# Campylobacterales antibiotic biosynthesis monooxygenase and an antibody Fv: a case study in recognition

Target, an antibiotic biosynthesis monooxygenase from Campylobacterales: MSIKVVLNLNVESSLKKEFLLFLDENLPNVRSFNGCKHIKVYFNEDSLTMAIDEFWENKEKHQQYIEFIKQNGLMQKLQSYLSKDLELSYFDILDI

Starting Fv, VH and VL: VH: EVQLVESGGGLIQPGGSLRLSCAASGLDFSISVLSWVRQAPGKGLEWVSVINNGGNTKYADSVKGRFTISRDNSKNTLYLQMNSLRAEDTAVYYCAREGIRSLSWGQGTLVTVSS VL: DIQMTQSPSSLSASVGDRVTITCQASQDIDDDLNWYQQKPGKAPKLLIYDADTLGTGVPSRFSGSGSGTDFTFTISSLQPEDIATYYCQQQFGARWTFGQGTRLEIK

Backbone model:
Amino acid sequence: MSIKVVLNLNVESSLKKEFLLFLDENLPNVRSFNGCKHIKVYFNEDSLTMAIDEFWENKEKHQQYIEFIKQNGLMQKLQSYLSKDLELSYFDILDI
Amino acid sequence: EVQLVESGGGLIQPGGSLRLSCAASGLDFSISVLSWVRQAPGKGLEWVSVINNGGNTKYADSVKGRFTISRDNSKNTLYLQMNSLRAEDTAVYYCAREGIRSLSWGQGTLVTVSS
Amino acid sequence: DIQMTQSPSSLSASVGDRVTITCQASQDIDDDLNWYQQKPGKAPKLLIYDADTLGTGVPSRFSGSGSGTDFTFTISSLQPEDIATYYCQQQFGARWTFGQGTRLEIK
């Protein structure tokens, strides 16, 4: 059963340009990871907040991706662009 | 500057095998998403396969079970092992590196499958 | 897989003309649609990404629009060097699909 994953990020203002380049290089990796169905990024220029909206086969597949990027250092690199720790939420998809 | 150079194409009989190589430079290969796209003579573009930095692979239905994509990060090289070749696999094969706003293509290598 | 239907299959126009090519996806793909130019014997070149964003170094006479399922590519004033085949391509998922192409010729 497909699930929705939302990441909420607070982007460090002095690192915005570098962060967008990092995402450009790395989002294709997420999109092609086993279990990922779709990913879209939304940004609020005024607050420097970002939502990464993801659609996955199930929670276990997303957790495998999270473990992969923890092990290869990409999670730490992602966090280095942020002014606060990222927030991650899982949602069931409602047919409404 | 990203550069992608394909090699290994040639003439092969139906049922044969070939391995294509794509040498990459000017990029961080270990984190790159890499694809094969082919184009039969006089026809449009057809996606063949993709491999990401975690080794996850996907294949077009037309090649699944016959083609294997792989990468060697120590050599900055992408491979396509093509087995059980058919006449309809005749095409120029392009290697591509995927980014959202930057997509790089090689110049292609021709594979001809003919008796 | 997501099917991409491109129209027309071929087109003849004069230098200076406005040229329009359309692409329709079999499902909603948001704005995850690219346009490529391919000249004979060459690799495809990215012109437009995310439906409407110009690639680096691409002349401003090229533009794109649309979202969801219906997309349009426009050359505002055709130049001789624009003779090529044009392809749309969805990047919504990891499994790319392309339109069949539009061959553009000068009258």

Structures and rankings alike were computed with a structure prediction model, and no experiment has confirmed any of them. Residues are numbered sequentially along each chain.

## VH Asn56 to Asp with VL Gly93 to Thr

The first candidate joined a CDR-H2 mutation, VH Asn56 to Asp, to a CDR-L3 mutation, VL Gly93 to Thr, and it ranked worse than the parent. In the parent, the VH Asn56 side chain hydrogen-bonded to the backbone of target Asn34 and also touched target Phe33. Asp56 kept the hydrogen bond but lost Phe33. VL residue 93 stayed at the fringe of target Arg31 either way. A negative charge may suit this uncharged patch less well than a neutral amide, though the pair was not separated. The parent was retained.

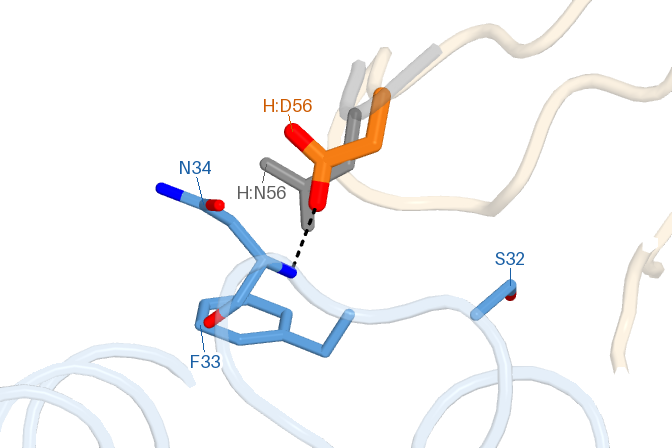
Close-up of VH Asn56 to Asp near target Ser32, Phe33 and Asn34, with the old side chain in gray, the new one in orange and the target residues in blue. The close-ups each come from a single predicted structure, whose polar contacts are dashed; the text goes by what most predictions agree on, which may be fewer bonds.

## VH Gly54 to Ser

With VH Gly54 to Ser, also in CDR-H2, the calculation saw essentially no change, and the parent stayed in place. Gly54 had only grazed target Phe68; Ser54 rested against both target Phe33 and Phe68. A small hydroxyl group probably gains little from two aromatic rings, which would fit the neutral result.

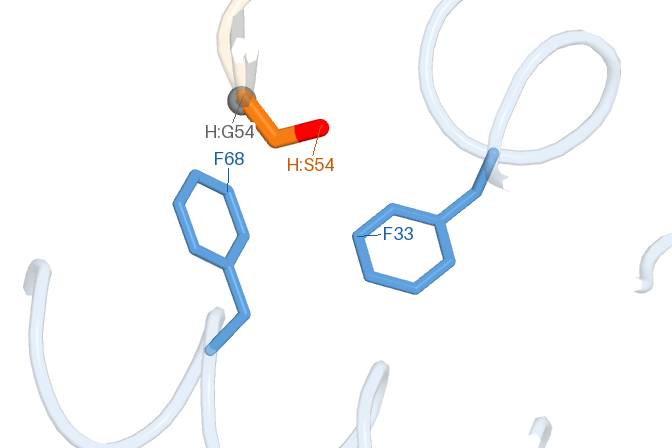
Close-up of VH Gly54 to Ser beside target Phe33 and Phe68.

## VL Phe92 to Leu

VL Phe92 to Leu, in CDR-L3, was disfavored by the calculation. Phe92 had made a backbone hydrogen bond to target His38 and lain against that residue; Leu92 had only slight contact with target Lys37 and His38. Elsewhere, VH Lys58 lost its contact with target Ser32, and VH Glu98 lost its salt bridge to target Arg31. In this parent, which remained the reference, leucine was perhaps a poorer neighbor for His38 because it lacks an aromatic ring.

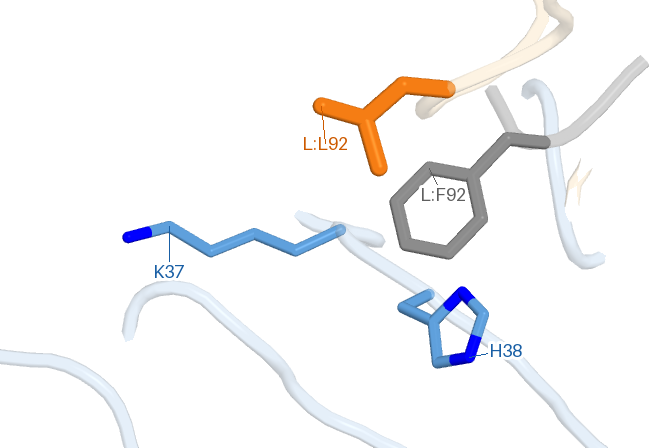
Close-up of VL Phe92 to Leu near target Lys37 and His38.

## VH Gly54 to Leu with VH Arg101 to His

Combining VH Gly54 to Leu with VH Arg101 to His gave a candidate that ranked far worse, so the parent was kept. Arg101, in CDR-H3, had met target Asp24 through a backbone hydrogen bond, side-chain contact and a salt bridge. The model placed neither new side chain reliably, so its contacts cannot explain the drop. Histidine, often uncharged, may be a weaker partner for Asp24, but Leu54 could equally be responsible.

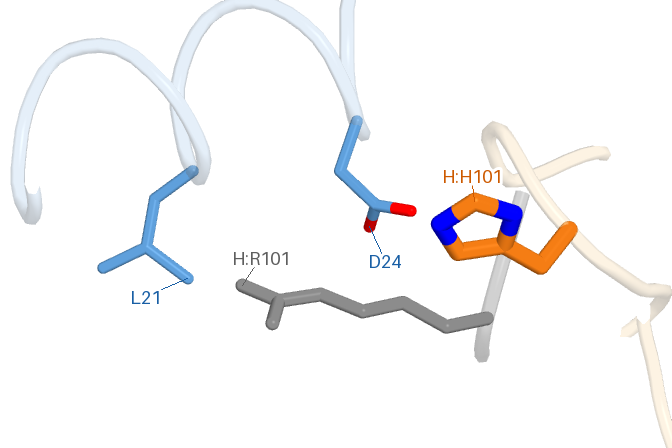
Close-up of VH Arg101 to His, laid onto the earlier design's pose, near target Leu21 and Asp24.

## VH Val33 to Ala

The CDR-H1 mutation VH Val33 to Ala was favored by the calculation and became the new parent. Ala33 still touched target Pro28 and Asn29, as Val33 had, and added a backbone hydrogen bond to Asn29. This came despite two losses: the hydrogen bond from VH Asn52 to the backbone of target Ser32, and the salt bridge between VH Glu98 and target Arg31. The smaller side chain may let the two backbones come closer.

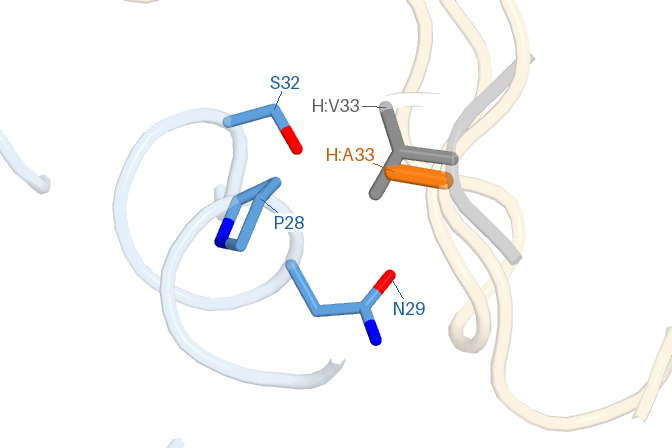
Close-up of VH Val33 to Ala near target Pro28, Asn29 and Ser32.

## VH Arg101 to Lys

VH Arg101 to Lys, tested alone on the Ala33 parent, ranked worse and was not carried forward. In this parent, Arg101 had a backbone hydrogen bond to target Asp24 and lay against it; Lys101 only skimmed the same residue. VH Ser102 also lost its hydrogen bond to Asp24, while VL Gln91 gained contact with target Arg31. Since lysine is also positively charged, charge alone seems not to be enough here; arginine's larger, flatter head group may matter.

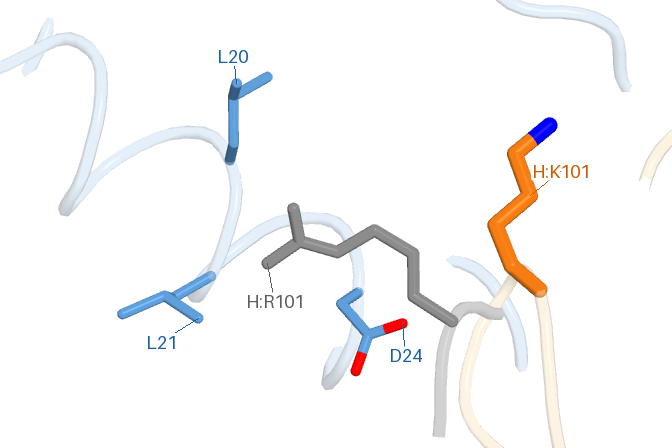
Close-up of VH Arg101 to Lys near target Leu20, Leu21 and Asp24.

## VL Gln91 to Asp with VL Ala94 to Gly

Two CDR-L3 mutations, VL Gln91 to Asp and VL Ala94 to Gly, together ranked worse, leaving the parent unchanged. Asp91 stayed at the edge of target Arg31, as Gln91 had, without forming a salt bridge. Gly94 gave up Ala94's contact with target Ser32, and VL Phe92 lost its backbone hydrogen bond to target His38. Yet there were gains: VH Lys58 bonded to the backbone of Arg31, VL Asp32 to His38, and VL Asp50 formed a salt bridge with target Lys40. The contacts do not settle why the balance was unfavorable.

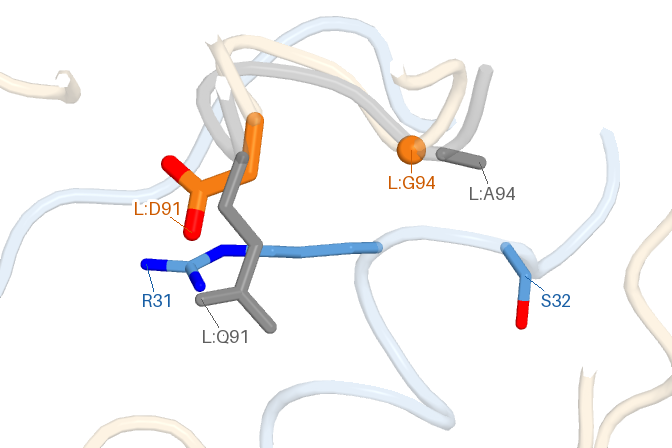
Close-up of VL Gln91 to Asp and VL Ala94 to Gly near target Arg31 and Ser32.

## VH Gly99 to Lys with VL Ala94 to Ile

The pairing of VH Gly99 to Lys, in CDR-H3, with VL Ala94 to Ile was disfavored, and the parent stood. Lys99 reached target Asp24, which Gly99 had merely approached, but VH Arg101 lost its own contacts there. Ile94 moved from target Ser32 to target Lys37. New links to target Arg31, from VH Glu98 and the backbone of VH Ile100, and one from VL Asp32 to target His38 did not compensate. A bulky side chain at VL 94 may simply not fit beside Ser32, though Lys99 may share the blame.

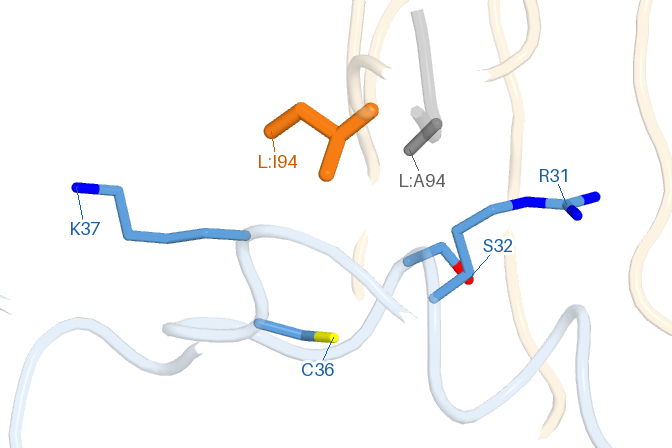
Close-up of VL Ala94 to Ile near target Arg31, Ser32, Cys36 and Lys37.

## VH Asn52 to Pro with VL Asp32 to Phe

A candidate carrying VH Asn52 to Pro, in CDR-H2, and VL Asp32 to Phe, in CDR-L1, ranked far worse than the parent, which was retained. The Asn52 side chain had hydrogen-bonded to the backbone of target Asn29, and Asp32 had formed a salt bridge with target Lys40. The new side chains had no dependable modelled placement. Neither can replace the lost polar interaction, a plausible reason for the fall, but the two effects cannot be separated.

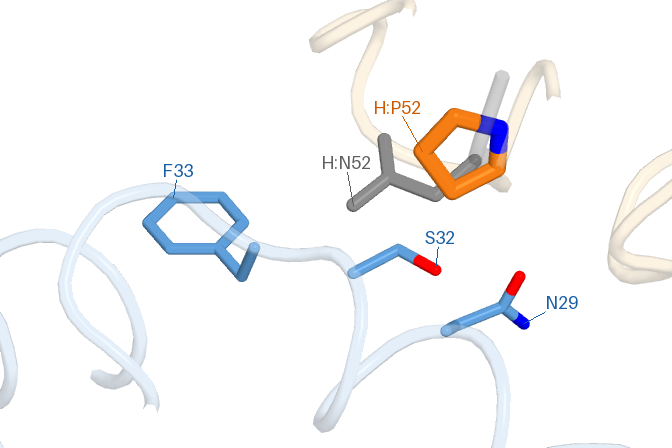
Close-up of VH Asn52 to Pro near target Asn29, Ser32 and Phe33.

## VH Val50 to Thr with VH Lys58 to Leu

When VH Val50 to Thr and VH Lys58 to Leu were introduced together in CDR-H2, the result ranked worse, and the parent was kept. The contacts offer no explanation: residue 50 remained on the margin of target Ser32, and Leu58 touched Ser32 just as Lys58 had.

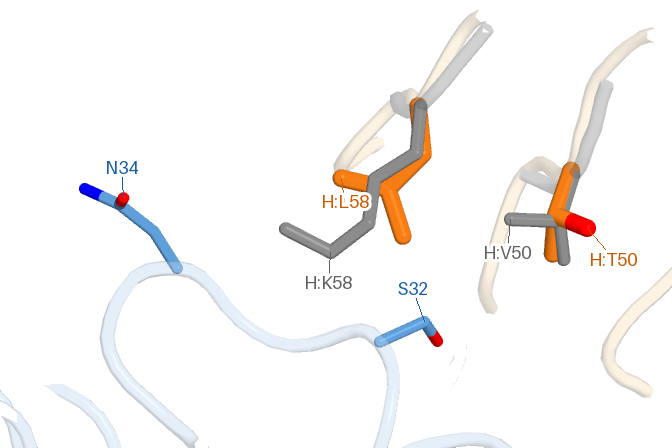
Close-up of VH Val50 to Thr and VH Lys58 to Leu near target Ser32 and Asn34.

## VH Ile31 to Met with VL Phe92 to Tyr

VH Ile31 to Met, in CDR-H1, joined with VL Phe92 to Tyr, ranked better and replaced the parent. Met31 kept the backbone hydrogen bond to target Asn29 but exchanged contact with target Glu25 for contact with target Leu74. Tyr92 preserved both of Phe92's interactions with target His38. VL Asp32 gained a salt bridge to target Arg31, while VH Arg101 lost its contact with target Asp24. Greasy methionine probably suits Leu74 better than isoleucine suits a charged glutamate, though Tyr92 may have contributed.

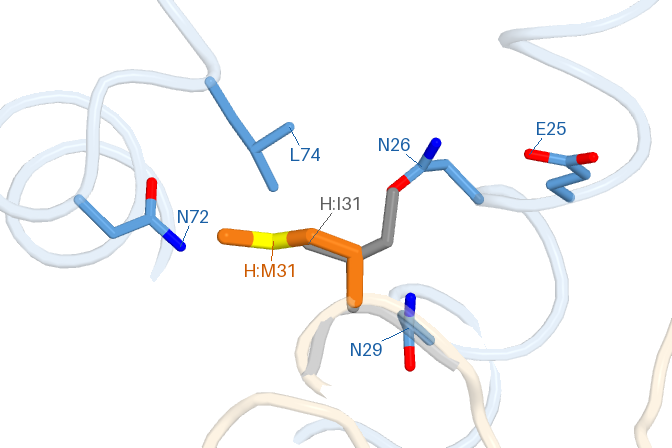
Close-up of VH Ile31 to Met near target Glu25, Asn26, Asn29, Asn72 and Leu74.

## VH Asn56 to Phe with VL Asp32 to Trp

Placing aromatic rings at two polar positions, VH Asn56 to Phe and VL Asp32 to Trp, was strongly disfavored; the Met31/Tyr92 parent stayed. Phe56 still touched target Phe33 and Asn34 but lost the hydrogen bond to Asn34's backbone. Trp32 lay against target Arg31, Ile39 and Lys40, where Asp32 had made salt bridges to Arg31 and Lys40. VL Asp30 and Tyr92 also lost their hydrogen bonds to target His38. The likely cost is polar and charged pairing given up for surface contact, with the shares unknown.

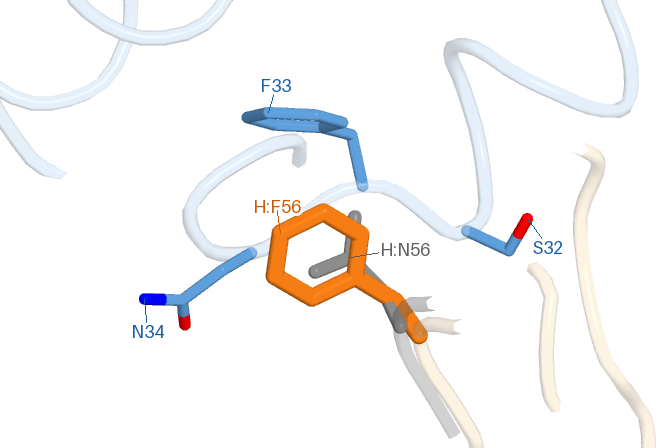
Close-up of VH Asn56 to Phe near target Ser32, Phe33 and Asn34.

## VH Asn56 to Gly

On its own, VH Asn56 to Gly ranked far worse, and the parent was retained. Gly56 held no lasting contact with the target, so both the touch on target Phe33 and Asn34 and the hydrogen bond to Asn34's backbone disappeared. VH Arg101 regained contact with target Asp24, evidently too little to compensate. With no other mutation present, the drop points to the asparagine side chain itself as important.

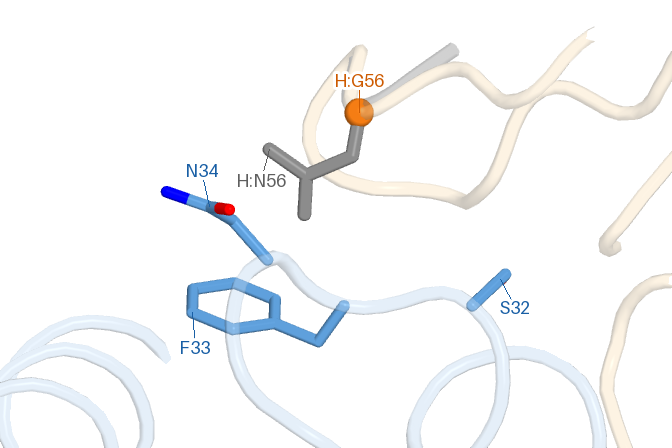
Close-up of VH Asn56 to Gly near target Ser32, Phe33 and Asn34.

## VH Asn52 to Leu with VH Asn56 to Lys

Changing both CDR-H2 asparagines, VH Asn52 to Leu and VH Asn56 to Lys, produced another candidate ranked far below the parent, which did not change. Asn52 had hydrogen-bonded to target Asn29's backbone and to target Ser32, and Asn56 to target Asn34's backbone. The replacements could not be positioned with confidence. Leucine cannot form such side-chain hydrogen bonds, which may account for part of the loss.

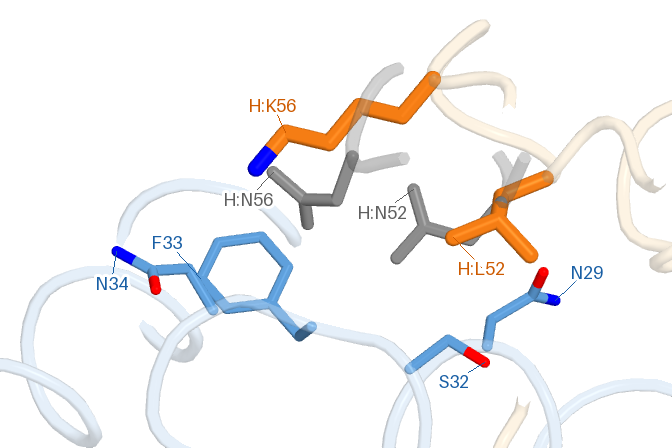
Close-up of VH Asn52 to Leu and VH Asn56 to Lys near target Asn29, Ser32, Phe33 and Asn34.

## VL Asp30 to Asn with VL Tyr92 to Glu

VL Asp30 to Asn plus VL Tyr92 to Glu ranked worse, and the parent went forward unaltered. Asn30 kept Asp30's hydrogen bond to target His38, whereas Glu92 lost Tyr92's hold on that residue altogether. VH Asn56 also lost its bond to target Asn34, and VL Asp32 its salt bridge to target Arg31. The missing aromatic ring at 92 is a reasonable suspect, but not an isolated one.

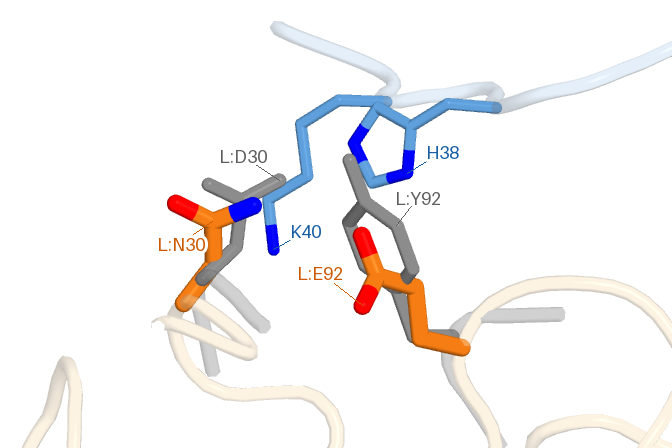
Close-up of VL Asp30 to Asn and VL Tyr92 to Glu near target His38 and Lys40.

## VH Ser102 to Arg

VH Ser102 to Arg, in CDR-H3, ranked level with the parent and was not adopted. Ser102 had hydrogen-bonded to target Asp24; Arg102 instead formed a salt bridge with target Glu25, and neighboring VH Arg101 regained contact with Asp24. One polar link to this acidic patch seems to have been exchanged for another.

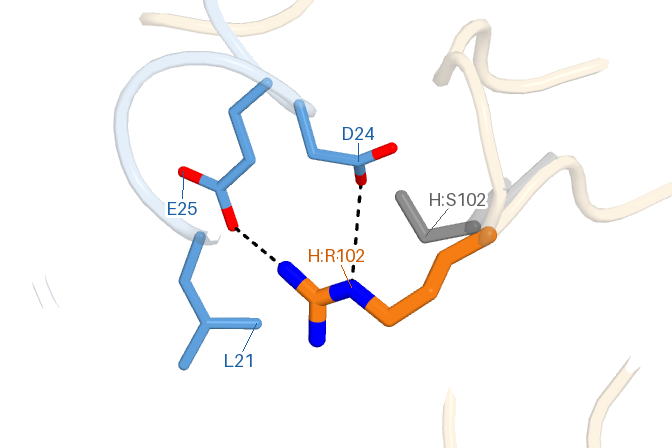
Close-up of VH Ser102 to Arg near target Leu21, Asp24 and Glu25.

## VH Ser32 to Asn with VL Ala94 to Thr

The calculation disfavored VH Ser32 to Asn, in CDR-H1, combined with VL Ala94 to Thr, and the parent held. Asn32 gained a hydrogen bond to target Glu25, but Thr94 left target Ser32 for target Lys37, the same shift seen with Ile94. Hydrogen bonds from VH Asn56 to target Asn34 and from VL Asp30 to target His38 were lost, as was the salt bridge from VL Asp32 to target Arg31. Extra size at VL 94 may again have been unwelcome.

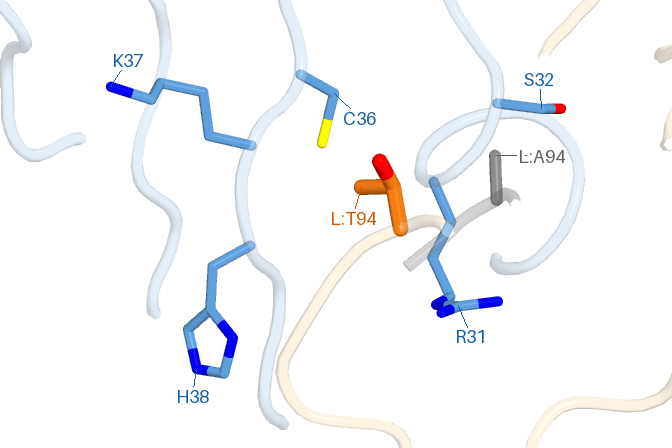
Close-up of VL Ala94 to Thr near target Arg31, Ser32, Cys36, Lys37 and His38.

## VH Gly99 to Leu with VL Tyr92 to Leu

VH Gly99 to Leu together with VL Tyr92 to Leu ranked better than the parent and took its place. Leu99 lay against target Asp24 and Glu25 and made a backbone hydrogen bond to target Arg31. VH Glu98 regained its salt bridge to Arg31, and VH Ile100 reached target Leu23. On the light chain, Leu92 only lightly met target His38, and VL Asp32 lost its salt bridge to Arg31. Added bulk in CDR-H3 may have outweighed the weaker light-chain contacts, though the pair was never split.

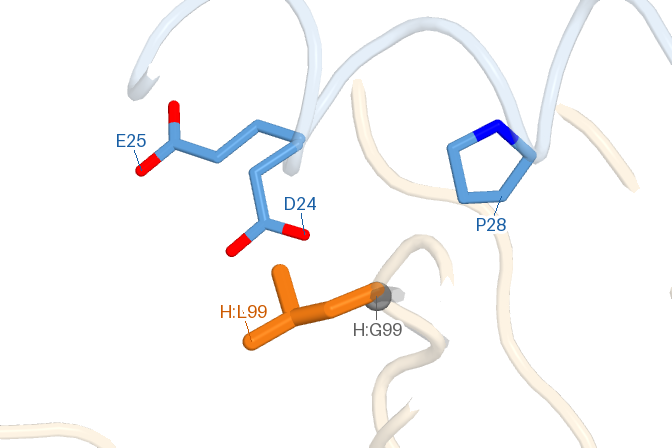
Close-up of VH Gly99 to Leu near target Asp24, Glu25 and Pro28.

## The resulting design

This last candidate was the best overall, ranking far better than the starting design. It carried VH Ile31 to Met, Val33 to Ala and Gly99 to Leu, and VL Phe92 to Leu.

Best design, VH and VL: VH: EVQLVESGGGLIQPGGSLRLSCAASGLDFSMSALSWVRQAPGKGLEWVSVINNGGNTKYADSVKGRFTISRDNSKNTLYLQMNSLRAEDTAVYYCARELIRSLSWGQGTLVTVSS VL: DIQMTQSPSSLSASVGDRVTITCQASQDIDDDLNWYQQKPGKAPKLLIYDADTLGTGVPSRFSGSGSGTDFTFTISSLQPEDIATYYCQQQLGARWTFGQGTRLEIK

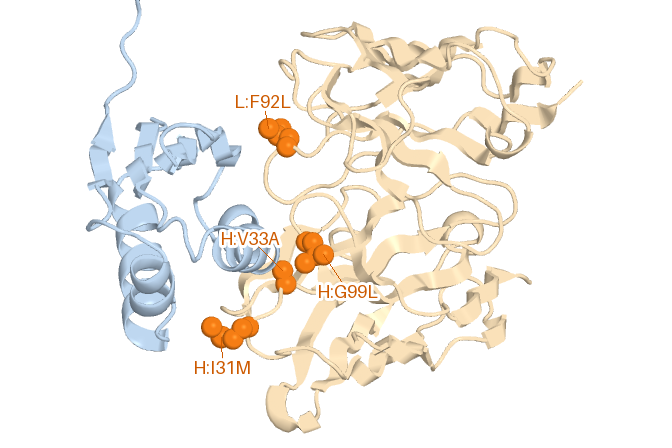
The whole final complex, with the target in pale blue, the binder in pale orange and the side chains that differ from the start shown as orange spheres.

## What this target wants from a binder

The predictions favor a CDR-H2 with short, neutral, polar side chains facing the target's 29 to 34 stretch. VH Asn56 is the clearest case: glycine alone ranked far worse, and Asp, Phe and Lys all failed to help in combinations. VH Asn52 looks similar, although Pro and Leu were tried only in pairs.

In CDR-H1, a small alanine at VH 33 is favored beside target Pro28 and Asn29, on the evidence of a single mutation. Methionine at VH 31, near target Leu74, is promising but was tested only with a light-chain change.

CDR-H3 faces acidic Asp24 and Glu25 as well as basic Arg31. Arginine at VH 101 was preferred to lysine, even though its modelled contacts varied between parents. Leucine at VH 99 appeared in a better-ranked pair, lysine in a worse one. VH 54 accepted serine and VH 102 accepted arginine without clear gain.

On the light chain, the predictions favor keeping acidic Asp32 near target Lys40 and avoiding aromatic replacements, and keeping alanine at VL 94, where Gly, Ile and Thr all appeared in worse-ranked pairs. VL 92 remains open: leucine ranked worse alone but belonged to the best design, so its value seems to depend on its surroundings.